Q: A loop tryptophan stands out at this site on chloroplastic FAD synthetase 1 (RIBF1) from Arabidopsis thaliana.

The target sequence is: AEGLSPVAGGIVALGKFDALHIGHRELAIQAARIGTPYLLSFVGLAEVLGWKPRAPIVAKCDRKRVLSSWASYCGNIAPVEFEIEFASVRHLNPQQFVEKLSRELRVCGVVAGENYRFGYRASGDASELVRLCKDFGISAYIINSVMDKNQVSVNTEEEDSKSKERGQVSSTRVRHALAAGDVRYVTELLGRPHRVISRTRTQDLTSKRGRISLQTSSLLNLPPGNGVYKACSLIVGDKHPISCKVIVDTSNLYIETEEERFHNSDESQEFQLLGIEFG

The starting minibinder is: SPELRDLVQEYMELAEELRKLAKETGDELLKQAAEKISEAIDLLTRAYEIDGGDWELLTLVFEAMQLLDEAKRLIEQAVKT

How do they meet?

A: Binder L4 and V61 rest against that tryptophan, target W51. On the binder's third helix, W55 sits among target F42, F86, F97 and F118, while D54 forms a salt bridge with target K16. Every structure and binding effect here comes from a prediction model, not from measurement.

Q: Taking the best design so far as the template, what does T59E do?

A: It scores slightly above the start and becomes the template. Threonine on helix 3 already touches target R121, and glutamate adds a salt bridge to it. Binder E63 loses its own bridge to that arginine, which may limit the gain.

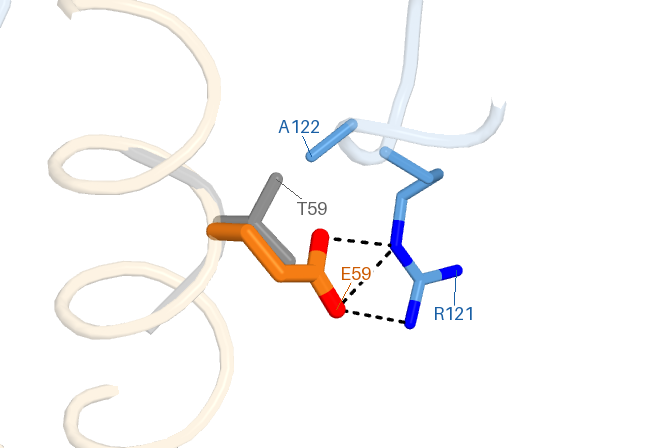
T59E near target R121 and A122, with the old side chain gray, the new one orange and target residues blue. Here and below, any dashes link polar atoms that lie close in one sampled model; the discussion ignores those that don't recur across predictions.

Q: What about D54F/L57M?

A: Predicted binding is weaker, so the template stays. On helix 3, F54 gives up the bridge to target K16 and reaches target L14 and G15. M57 trades target L45 for K16 and W51. The binder also sits differently, making blame hard to assign.

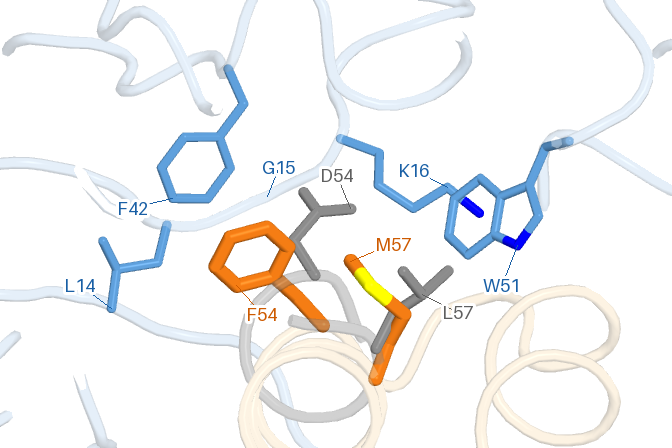
D54F/L57M near target K16, F42 and W51, with the old binder overlaid on the new pose.

Q: And G53S/E59D?

A: This mutant comes out slightly ahead in the prediction and is kept. In the loop before helix 3, glycine only grazes target K16, whereas serine hydrogen-bonds to the backbone of target R117. The shorter D59 still bridges to target R121. Either mutation could contribute.

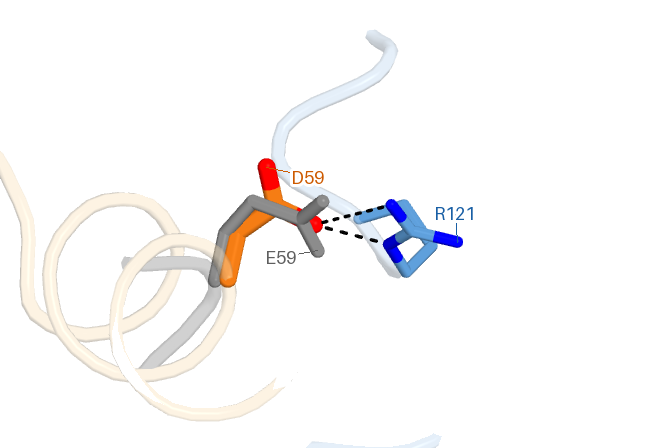
E59D beside target R121.

Q: How does R5E/S53G fare?

A: It scores slightly below the template and is dropped. Position 5, on helix 1, has no lasting contact either way. Glycine loses the bond to target R117, and binder D51 loses hydrogen bonds to target S170 and T172, suggesting a less well held loop.

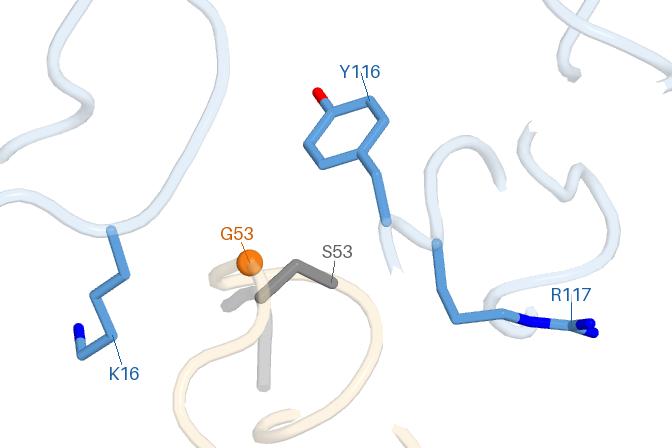
S53G near target K16, Y116 and R117.

Q: What of L7M/S53G?

A: The prediction is about level, and the template stands. M7 on helix 1 brushes target W51, where leucine makes no stable contact. The bond to target R117 goes again, while binder D54 gains target F42. That bond therefore seems dispensable here.

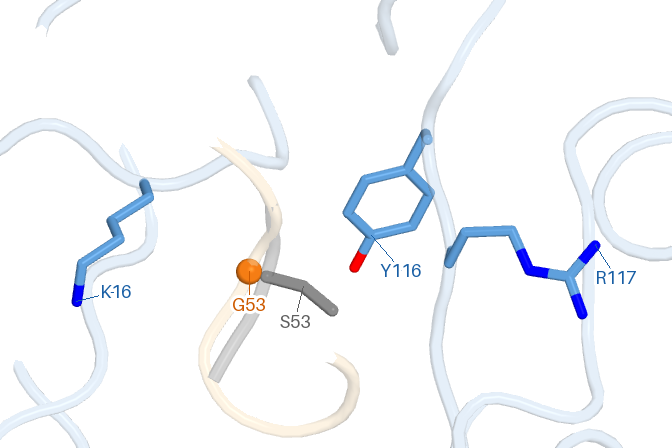
S53G with target K16, Y116 and R117.

Q: What happens with I50Q/L58W?

A: Predicted binding hardly changes, so neither is kept. Loop position 50 skims target T172 either way. On helix 3, W58 retains target F86 and R90 and exchanges V48 for L45, L49 and Y120. Binder E49 gains a bridge to target K162, but binder D51 nears the target's acidic D18 and E165, possibly offsetting the gains.

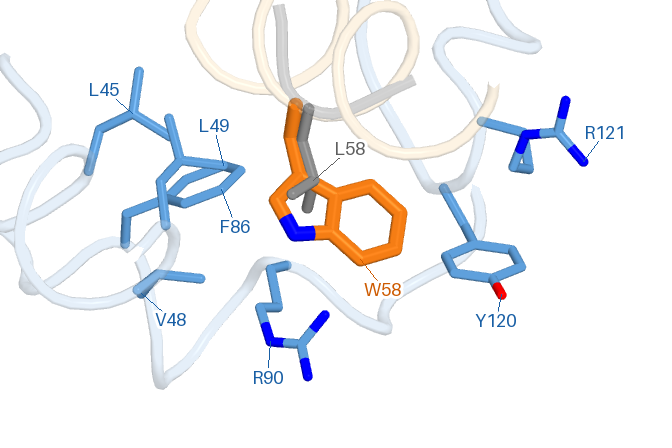
L58W among target L45, L49, F86, R90 and Y120.

Q: And S1K/S53T/F62Y?

A: The trio is predicted to strengthen binding and enters the template. At the N terminus, serine just reaches target K52, while the longer lysine lies along G50, W51 and K52. T53 keeps the bond to target R117 and adds contact with Y116, plausibly through its extra methyl. Y62 on helix 3 touches target R121 less than phenylalanine does, and binder E3 gains a bridge to target K52. No single mutation can take the credit.

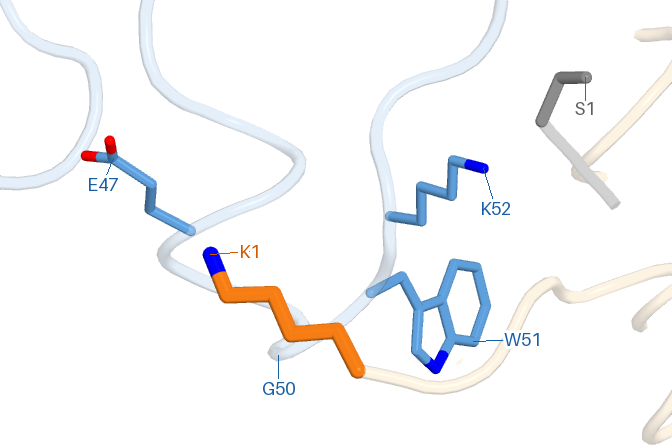
S1K near target G50, W51 and K52, with the old binder overlaid on the new pose.

Q: What does K1S/T53G/L58F do?

A: It comes out behind in the prediction and is discarded. S1 loses target G50, and G53 loses target Y116 and R117. F58 adds target L45 and L49 to leucine's contacts, but binder W55 loses its hydrogen bond to target V89. The extra hydrophobic contact apparently cannot cover the losses.

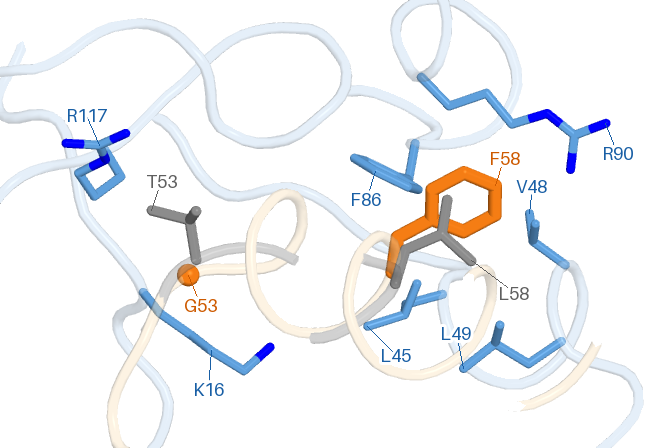
L58F and T53G near target K16, L45, L49, F86 and R117.

Q: How about K1S/T53G/Y62E?

A: This scores below the template, which stays. E62 swaps a faint touch on target R121 for a bridge to R90. However, S1 shifts to target R54, G53 loses threonine's contacts, and binder P2 and Y48 lose their backbone hydrogen bonds to target K52 and R54.

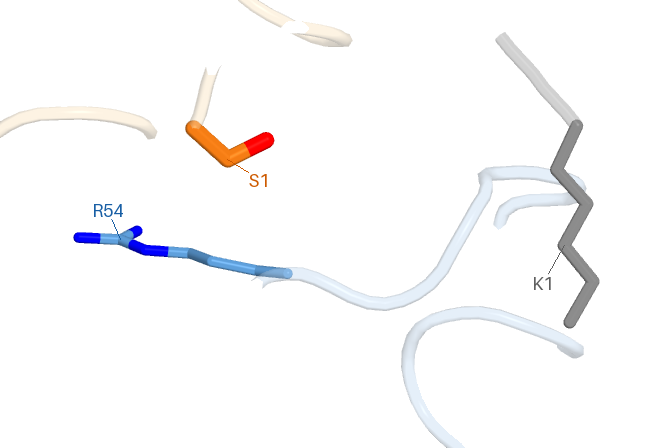
K1S near target R54, with the old binder overlaid on the new pose.

Q: And K1S/T53G/Y62L?

A: Predicted binding is again weaker, and nothing is kept. L62 only grazes target R90, S1 loses target G50, and G53 loses target Y116 and R117. The mutants sharing K1S/T53G all fall behind, which implicates that pair without separating its members.

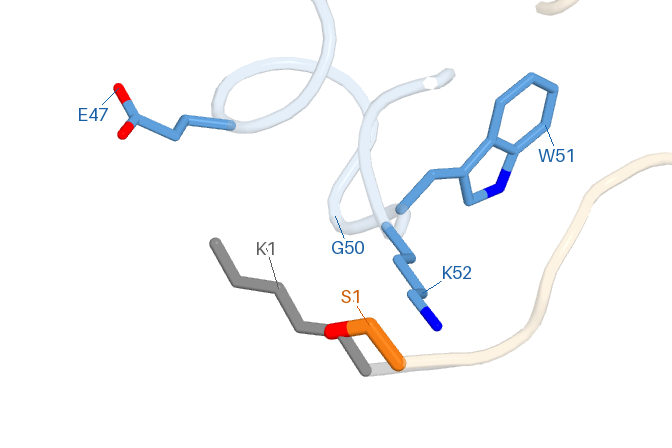
K1S beside target G50, W51 and K52.

Q: What does E3S do alone?

A: It scores about the same and is not adopted. Serine in the N-terminal loop gives up the salt bridge to target K52, so that charge pair appears to add little.

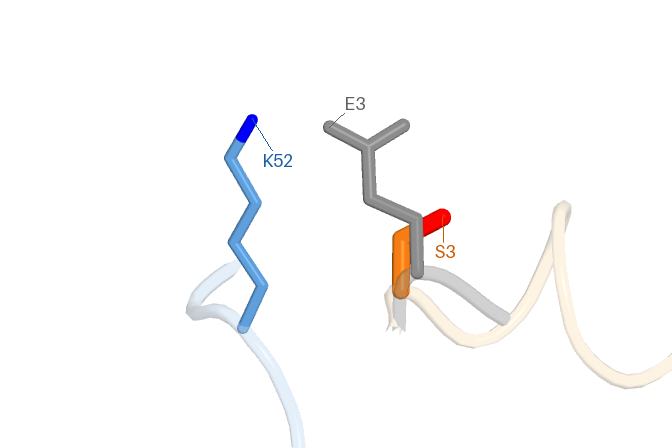
E3S beside target K52.

Q: And E3S/L57I?

A: Predicted binding is stronger, and both join the template. S3 again loses the bridge, while I57 keeps leucine's contact with target L45 and adds K16. Since E3S alone is neutral, L57I is the likely cause, perhaps because branching nearer the backbone fits this spot better.

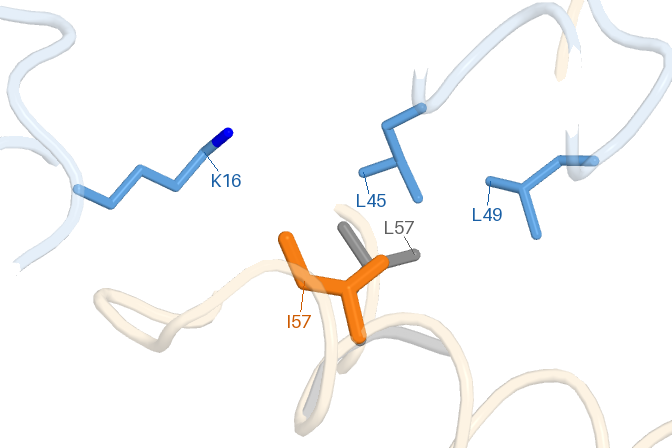
L57I near target K16, L45 and L49.

Q: What about K1L/Y48W/E49L/D54S?

A: The set is predicted to weaken binding and is dropped. L1 adds target G50 and K52, and W48 on helix 2 holds target R54 as tyrosine does. But E49L removes a hydrogen bond to target H176, D54S removes the bridge to target K16, and binder D51 loses its bond to target S170. These polar losses may explain the decline.

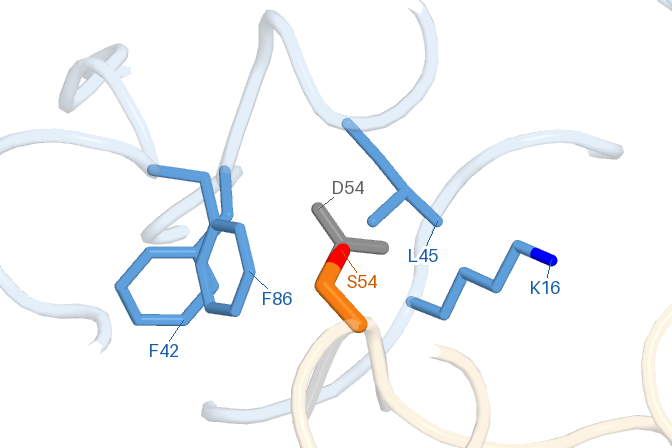
D54S among target K16, F42, L45 and F86.

Q: How does K1M/E49S/W55L/E56Q/Y62E fare?

A: It comes out far behind in the prediction and is rejected. The binder cannot be placed reliably, so its new contacts are unknown. In the template, W55 fills the aromatic pocket and hydrogen-bonds to the backbone of target V89 and R90. Leucine's side chain is smaller and has no donor, making W55L a suspect. Still, the other mutations replace residues touching target W51, H176, R117 and R121.

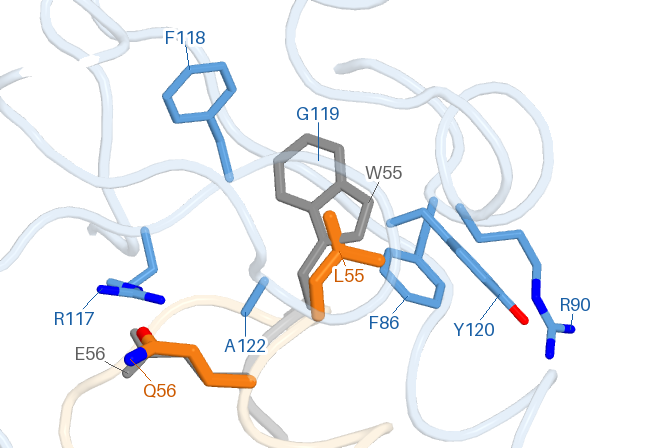
W55L and E56Q with target F86, R90, R117 and F118.

Q: And D6E/M12K/K36L/Y62M/Q66E?

A: This scores slightly above the template and replaces it. M62 touches target Y120 as well as R121, and position 66 on helix 3, previously unengaged, bridges to R121. Positions 6, 12 and 36, on the first two helices, have no lasting contacts before or after. The helix 3 pair is a plausible but unproven cause.

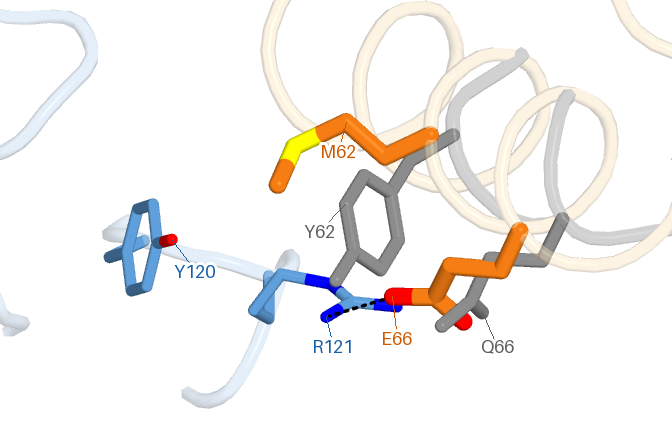
Y62M and Q66E beside target Y120 and R121.

Q: What of K1R/E63Q?

A: Predicted binding is essentially unchanged, so the template stays. R1 keeps target G50 and adds a hydrogen bond to the backbone of W51, to no evident benefit. Position 63 on helix 3 only skims target R121, charged or not.

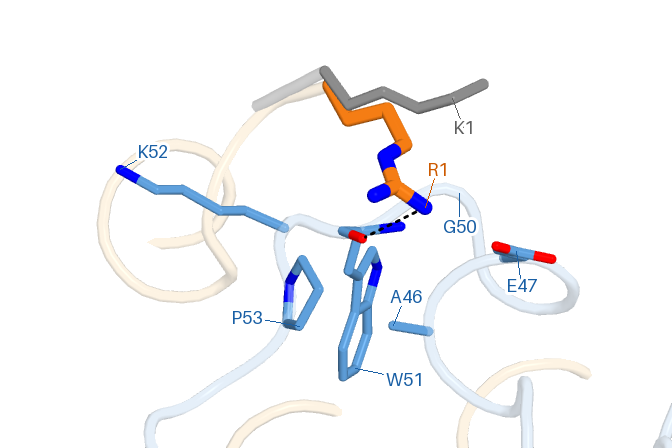
K1R near target G50, W51 and K52.

Q: What does I57S/M62E do?

A: It falls behind in the prediction and is dropped. The small, polar S57 loses target K16 and nearly loses L45. E62 leaves target Y120 and R121 to bridge with R90. The new charge pair seems a poor trade for the lost packing.

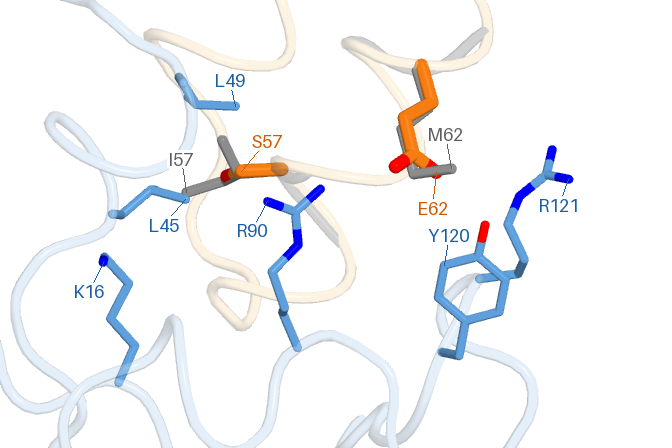
I57S and M62E near target K16, L45, R90, Y120 and R121.

Q: And T45L/R46Q/M65E?

A: It comes out ahead in the prediction and becomes the template. Binder positions 45 and 46 on helix 2, and 65 on helix 3, make no persistent target contact before or after. The contacts do not explain this gain.

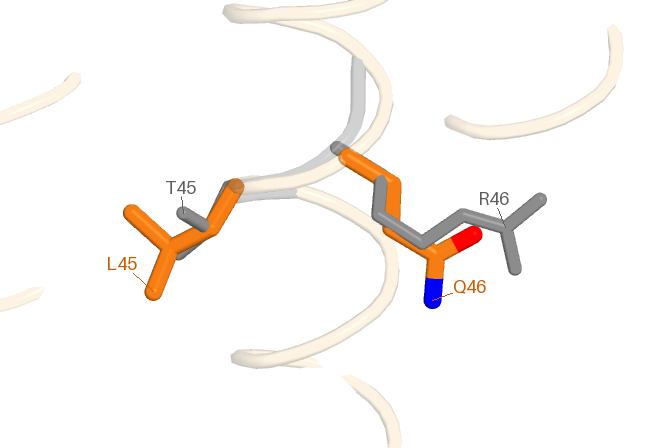
T45L and R46Q, with no target residue near enough to draw.

Q: Which design is best overall?

A: That mutant, which scores far above the start and has a confidently predicted interface. It carries S1K/E3S/D6E/M12K/K36L/T45L/R46Q/G53T/L57I/T59D/F62M/M65E/Q66E.

Its sequence is: KPSLRELVQEYKELAEELRKLAKETGDELLKQAAELISEAIDLLLQAYEIDGTDWEILDLVMEAEELLDEAKRLIEQAVKT

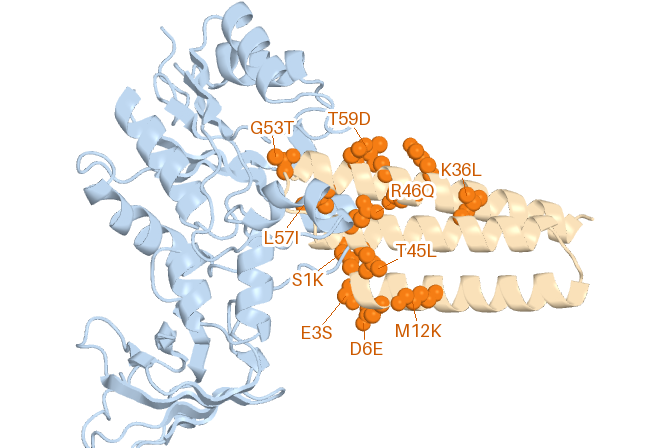
The whole final complex, with the target pale blue, the binder pale orange and side chains that differ from the start as orange spheres.

Q: What does this target want from a binder?

A: The predictions favor a helix with W55 in the target's aromatic pocket, although no mutant tests that residue alone. Around it they favor acidic D54 at target K16, branched I57 at target L45, and hydrophobic L58 and V61, with no evident gain from enlarging position 58. Target R121 is met by acids at binder 59 and 66, with methionine at 62.

At the edges, the favored designs combine K1 beside target W51 with T53 against target Y116 and R117. They also keep hydrogen bonds from binder Y48, E49 and D51.

The predictions disfavor combinations that remove the charge at binder 54, shrink 55 or 57, put glutamate at 62, or pair serine at 1 with glycine at 53. An added salt bridge or hydrogen bond does not by itself ensure stronger predicted binding.